Side-chain changes in a minibinder designed against an Ohr family peroxiredoxin

The starting design was a 64-residue minibinder built from β-strands, modelled with its first strand paired to a strand of the target, an Ohr family peroxiredoxin from Lactobacillales. Its other strands lay across a neighbouring helix and loops. All structures and effects on binding described here were computed rather than measured.

Target sequence: MHNPDRTFELNIAAPGKRVENATNPEQLFAAGFSACFNSALELIKQQKNISGASTVSAQVSLYSESETSFVLGVEIEGSIEGLSLEETQELLEAAHKVCPYSKATAGNIEVTLKAVSE

Starting binder sequence: QLLPATARVRQYGDYMRINTVSRDKDGFENRLIIEIVREGDTTYMYIYPENFSRDQALVIVARQ

Folding the sequences together gives this model.
């Protein structure tokens, strides 16, 4: 039995508009990039026989270059249980080479990678 | 920076959870949960605000 009055409506907020229970293009981009990057990292971990749990986080920023020109920036943070920050950074860099979102944005936007503690 | 947004992913086998945040200039936050569950040939994506539950989620279904 389905009651459509109980189904949440997801709204897309215009830039600068406050809408409750809403998302925006940057939030959706961050979700897609982080999920894609996480899958790439899991592949690299599998290839290297690394079993530690990991977390991937993407922060997407929108910068204004002019009134009619906007640019995205991405910061990826990652942690891997049982690895040093140096080892984690190496795996993030390997994941970056295989992640489709990383390849799609290469040469157009800045993407930074940072190993962090759990 | 106009509208920073963050998404944090944790995966457990065929289950992925993404915690997302978008914040306006006054500090108001929209926090959405995205859960992705693979069951055989079907993938379910549940999207809902953090203060709601999966039972209230927008559900997207993909079959292969």
């Amino acid at each position: 039995m389905h009651n459509p009055d109980r189904t949440f409506e997801l709204n897309i907020a215009a830039p600068g508009k406050r809408v409750e229970n809403a998302t925006n293009p940057e939030q959706l981009f961050a979700a897609g990039f982080s999920a894609c990057f996480n899958s790439a990292l899991e592949l690299i971990k599998q290839q290297k026989n690394i079993s530690g749990a990991s977390t991937v986080s993407a922060q997407v920023s929108l910068y204004s270059e002019s009134e009619t020109s906007f640019v995205l920036g991405v910061e990826i943070e990652g942690s891997i249980e049982g690895l040093s920050l140096e080892e984690t950074q190496e795996l993030l860099e390997a994941a970056h080479k295989v992640c489709p979102y990383s390849k799609a944005t290469a040469g157009n936007i800045e993407v930074t990678l940072k190993a962090v503690s759990e | 920076q106009l509208l920073p947004a963050t998404a944090r992913v944790r995966q457990y086998g065929d289950y992925m959870r993404i915690n997302t945040v978008s914040r306006d200039k006054d500090g108001f936050e929209n926090r959405l949960i995205i859960e992705i569950v693979r069951e055989g040939d079907t993938t379910y994506m549940y999207i809902y605000p953090e203060n709601f539950s999966r039972d209230q989620a927008l559900v997207i279904v993909a079959r292969q």

Binder residues L2, A5, A7 and V9 made backbone hydrogen bonds with target L62, V60, A58 and V56, respectively. The binder's second strand met the helix around target Q27 and A31, while binder D24 and D26 formed salt bridges with target R18. On the third strand, binder N30 hydrogen-bonded to the loop backbone of target V19, N21 and A22. Each step edited the template, meaning the best binder design up to that point.

The first step, I47->R, gave a large predicted loss. The isoleucine, on the fourth strand, had only grazed target F8 and L10, yet with arginine the binder could not be placed reliably. A long, charged side chain may have suited neither this nonpolar patch nor the binder's own fold.

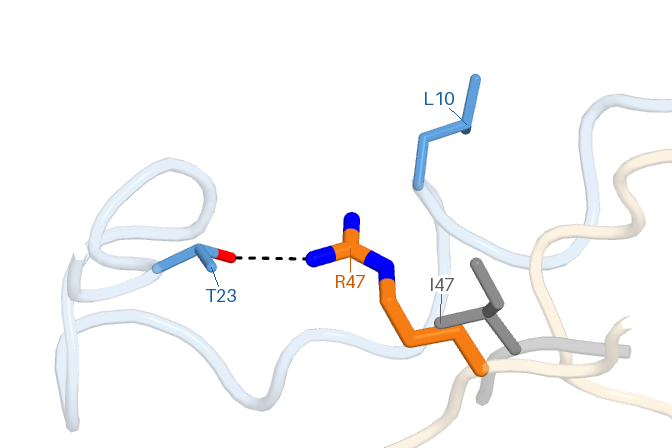
I47->R beside target L10 and T23, with the old side chain in gray, the new one in orange and target residues in blue. The close-ups each come from a single predicted structure, whose polar contacts are dashed; the description keeps to bonds found in a majority of the models.

With Q11->L, predicted affinity fell. The glutamine on the first strand had hydrogen-bonded to target N38, whereas leucine rested against target E42. The new packing apparently did not repay the loss of a polar bond to the helix, and glutamine was kept.

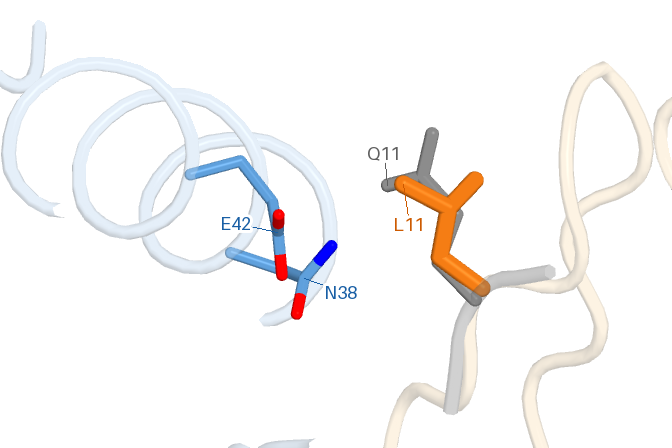
Q11->L with target N38 and E42.

M16->R + I47->R was predicted to be severely damaging. Binder M16, on the second strand, had lain against target A35, and the double variant had no dependable binding mode. Because I47->R had been very harmful alone, the effect of arginine at position 16 could not be judged.

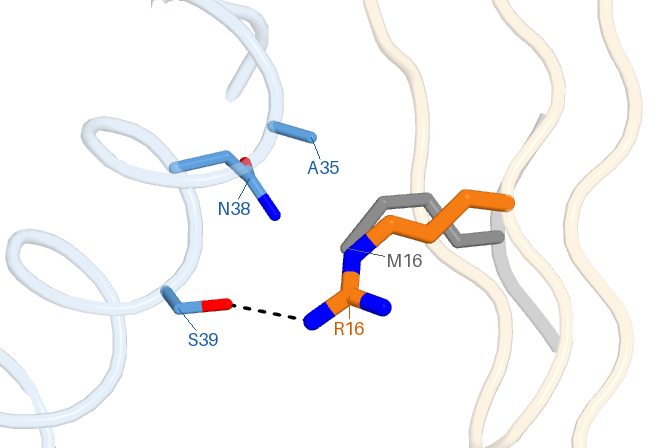
M16->R with target A35, N38 and S39.

Q1->M was predicted to be neutral and was not adopted. The terminal glutamine had touched target S61 and Y63 and hydrogen-bonded to the latter. Methionine kept only the packing against Y63, suggesting that the bond at this chain end was worth little.

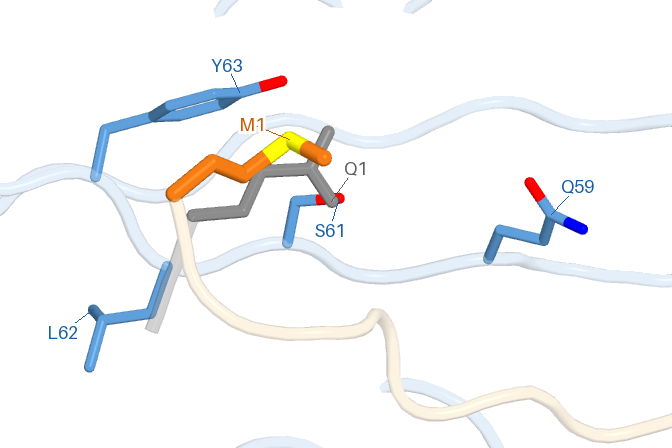
Q1->M with target Q59, S61, L62 and Y63.

The L32->W variant was expected to be a weaker binder. Leucine on the third strand had fitted against target L10 and T23. Tryptophan spread over target F8, L10, N21 and A22 and bonded to the A22 backbone, but binder N30 lost its bond to target V19. The bulky ring may have gained its contacts by disturbing the fit of this loop.

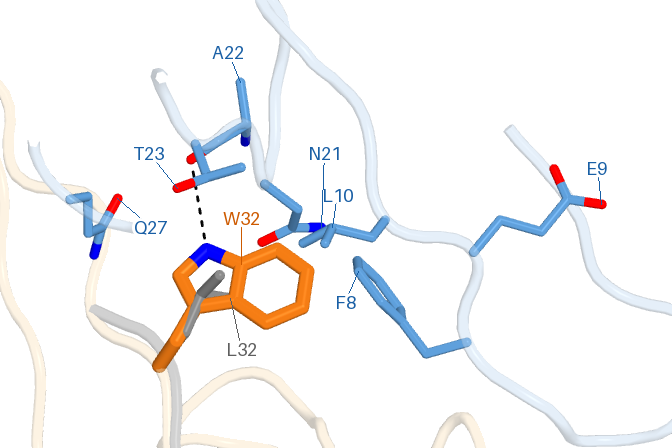
L32->W among target F8, L10, N21, A22 and T23.

A large predicted loss followed A7->V + N30->L. Binder A7 had sat against target A30 and A31, where a branched side chain might lack room, and leucine could not reproduce the side-chain hydrogen bonds of binder N30. Either edit could have been responsible, and the modelled complex was too uncertain to tell them apart.

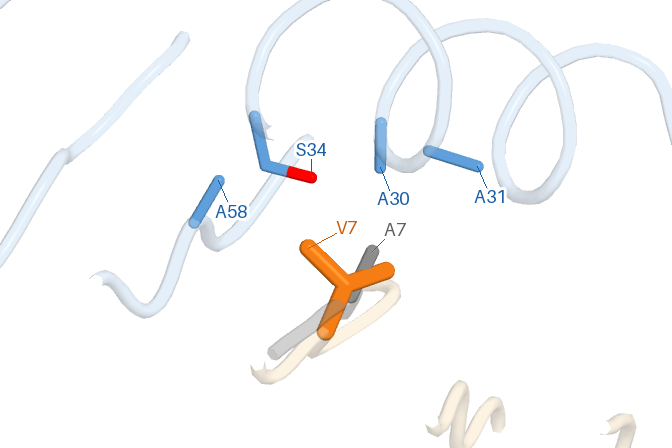
A7->V with target A30, A31, S34 and A58.

L2->F + L3->K was predicted to be tolerated, without a gain. At the start of the first strand, L2 had paired with target L62 and touched target F70, while L3 had brushed target V60. Neither replacement held a consistent contact, and binder L32 lost its packing against target L10 and T23. The contacts did not explain why this cost so little. The starting design remained the template.

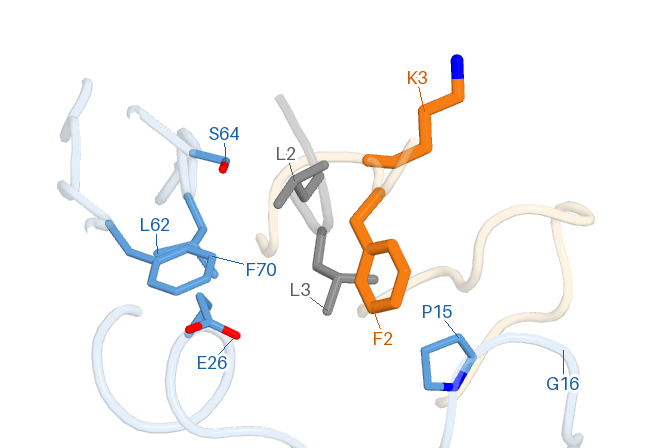
L2->F + L3->K with target P15, G16, E26, L62, S64 and F70.

With V21->R + N51->G, predicted affinity rose, and the pair was carried forward. Position 21, on the second strand, only skimmed target Q27 before and after, and glycine at loop position 51 gave up a marginal contact with target N21. Elsewhere, binder T6, F28 and Y48 gained contacts with target Q59, V19 and F8, respectively, while binder R8 left target S57 and binder L32 left target T23. The benefit therefore seemed indirect, perhaps arising from a more flexible loop or altered surface charge, and could not be assigned to either edit.

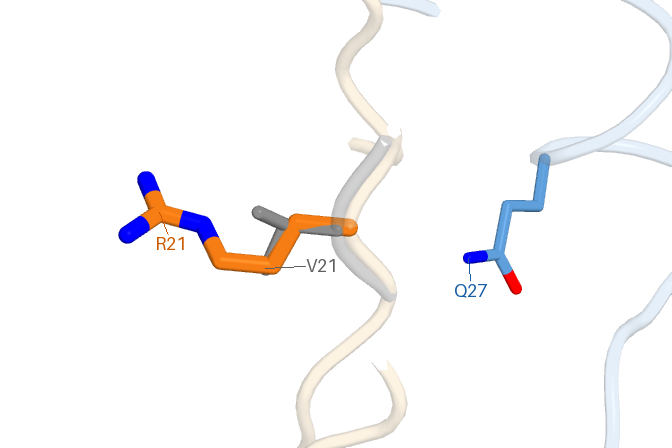
V21->R with target Q27.

On this new template, N30->F was predicted to be deleterious. Phenylalanine lay against target L10, N21, A22 and T23 and kept the main-chain bond to target Q27, but the asparagine's bonds to the loop backbone disappeared. Binder P49 and F52 also lost contact with target N21. Hydrophobic bulk appeared to be a poor substitute for hydrogen bonding here.

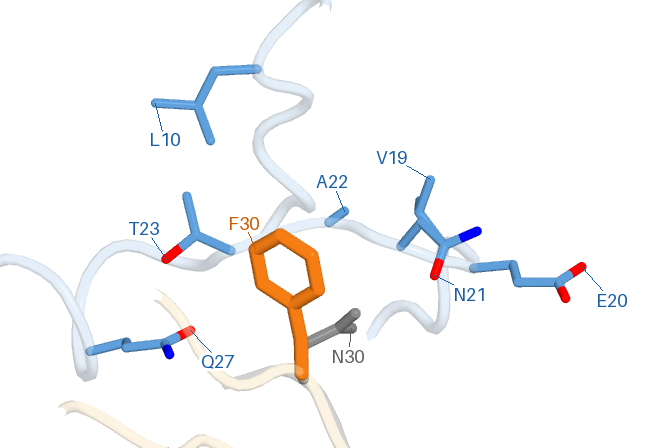
N30->F with target L10, V19 to T23, and Q27.

N30->D produced a predicted loss as well. Although nearly the same shape as asparagine, aspartate lacks the amide hydrogen-bond donor, and it made none of the bonds to the backbone of target V19, N21 and A22. The salt bridges from binder D24 and D26 to target R18 also vanished, suggesting that the amide helped to position this whole loop.

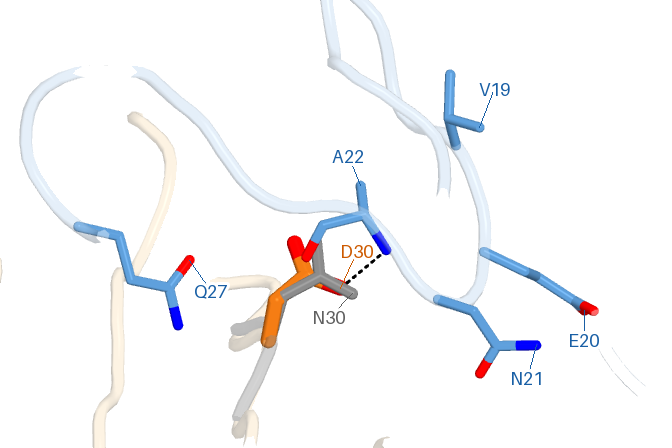
N30->D with target V19, E20, N21, A22 and Q27.

N30->Q + F52->Y was expected to yield a weaker binder. Glutamine still bonded to the backbone of target V19, but no longer to that of N21 or A22, as though its amide reached too far. In the binder loop, F52 had contacted target F8 and N21, whereas tyrosine merely grazed N21. Either change could have contributed, and neither was kept.

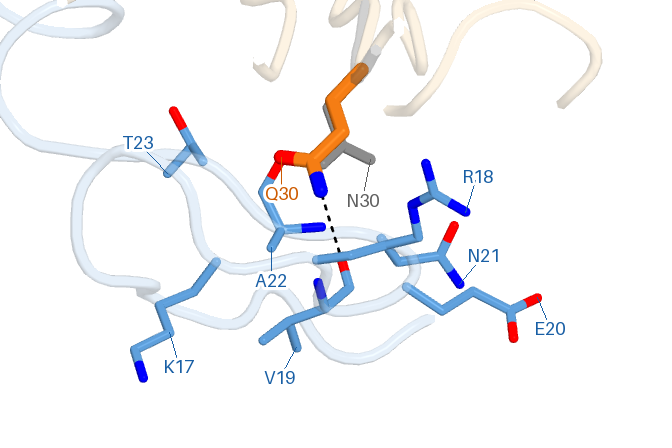
N30->Q beside the target loop from K17 to T23.

Predicted affinity fell with R21->I. Both side chains made only glancing contact with target Q27, so direct interactions did not explain the result, although binder F28 lost its contact with target V19. The comparison favored keeping arginine, without establishing how much it had contributed when it replaced valine.

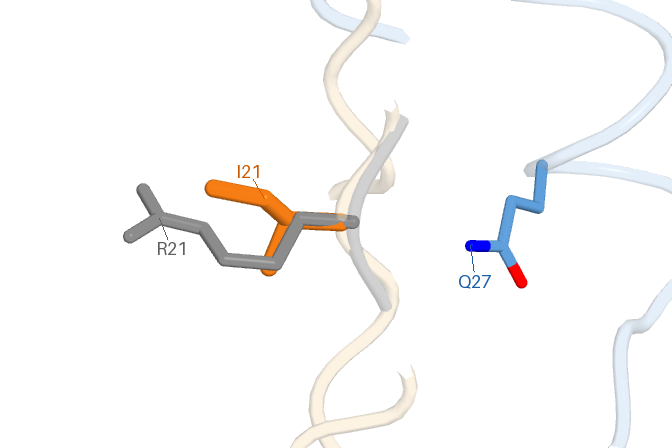
R21->I with target Q27.

P4->E was predicted to be advantageous and entered the template. Proline on the first strand had leaned on target S61, whereas glutamate lay along target Q59 and hydrogen-bonded to it. Binder L2 recovered its backbone bond to target L62, and binder Q1 its contact with target Y63, although binder M16 parted from target A35. Proline fits β-strands poorly, so its removal may have improved the pairing in addition to allowing the new side-chain bond.

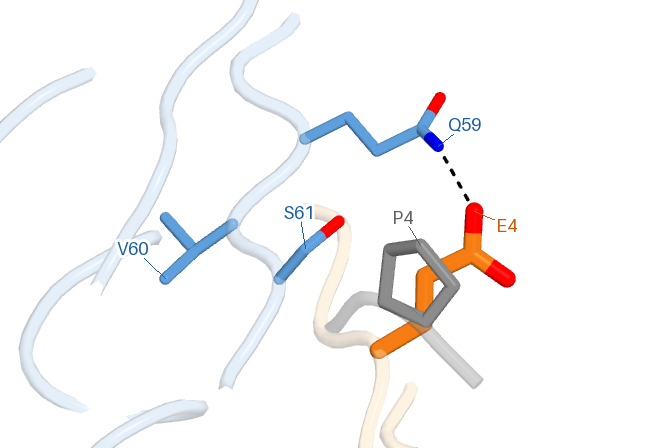
P4->E with target Q59, V60 and S61.

F52->M brought a predicted gain and was also retained. In the preceding template, the loop phenylalanine had scarcely reached target N21, whereas methionine settled against target F8. A flexible, nonpolar side chain probably adapted to that aromatic surface more easily than a rigid ring did.

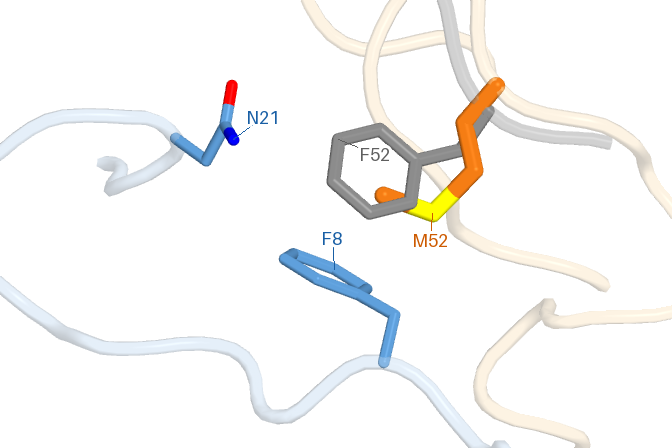
F52->M with target F8 and N21.

R8->V left predicted affinity about the same, and the template stood. Arginine on the first strand had rested on target T55, while the shorter valine only brushed target T55, V56 and S57. Neither length nor positive charge seemed important at this position.

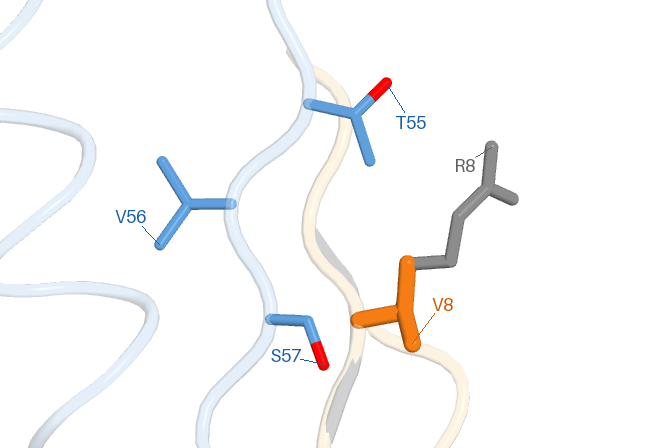
R8->V with target T55, V56 and S57.

The Q56->L step was predicted to be damaging. Both versions of this loop residue lay against target R6 and made a backbone hydrogen bond with target F8, so the local contacts offered no explanation. Farther away, binder T20 lost its hydrogen bond to target Q27, possibly reflecting a small shift in how the binder sat.

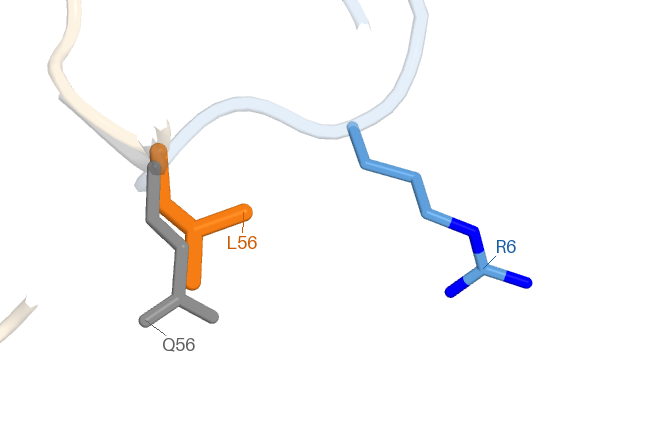
Q56->L with target R6.

F28->N was predicted to be neutral and was not carried forward. Phenylalanine on the third strand had covered target R18, V19 and E20, but asparagine touched only R18, and the salt bridges from binder D24 and D26 were lost. New interactions may have compensated: binder S22 bonded to target Q27, binder D24 bonded to the backbone of target G16, and binder L58 met target F8.

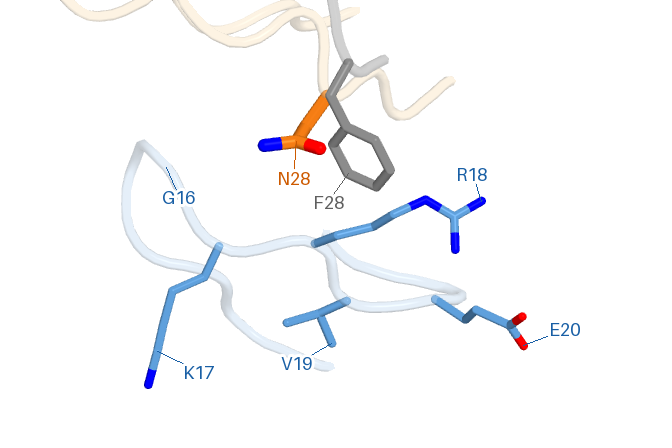
F28->N beside the target loop from G16 to E20.

The best design overall carried P4->E + V21->R + N51->G + F52->M. It was expected to be a much stronger binder than the starting design, and its interface was modelled with confidence.

Final binder sequence: QLLEATARVRQYGDYMRINTRSRDKDGFENRLIIEIVREGDTTYMYIYPEGMSRDQALVIVARQ

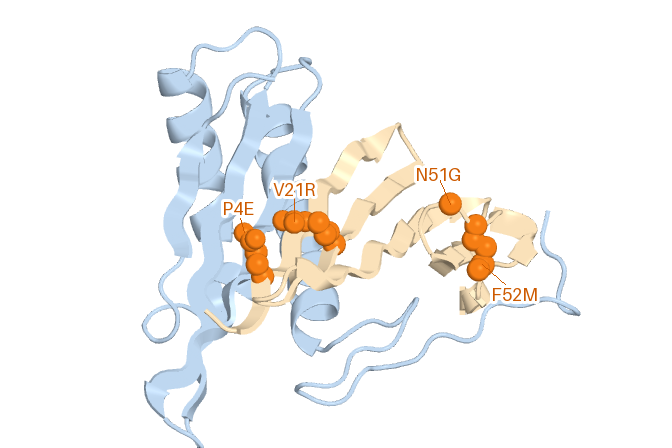
The final complex, with the target in pale blue, the binder in pale orange and the side chains that differ from the start as orange spheres.

Taken together, the predictions favored a binder whose first strand paired with target V56 to L62, with glutamate rather than proline at binder position 4 to engage target Q59. In the best model, small side chains at binder positions 5 and 7 faced the target helix, and glutamine at 11 bonded to target N38. Binder T20 and S22 supplied polar contacts around target Q27 and N24. The target loop from V19 to A22 was best served by asparagine at binder position 30, since every variant replacing it fared worse, alone or in combination. Near target F8 and L10, moderately sized hydrophobic side chains were preferred, namely leucine at binder position 32 and methionine at 52. Arginine at 21 together with glycine at 51, and glutamine at 56, were also favored in the binder, for less evident reasons.

Binder positions 1, 2, 3, 8 and 28 tolerated the replacements tried, and the salt bridges to target R18 appeared exchangeable for other contacts. The predictions argued against arginine at binder position 47, tryptophan at 32, and nonpolar replacements at 11, 21, 30 and 56. Where added packing came at the expense of existing hydrogen bonds to the target helix or loop, the hydrogen bonds were the better predicted choice.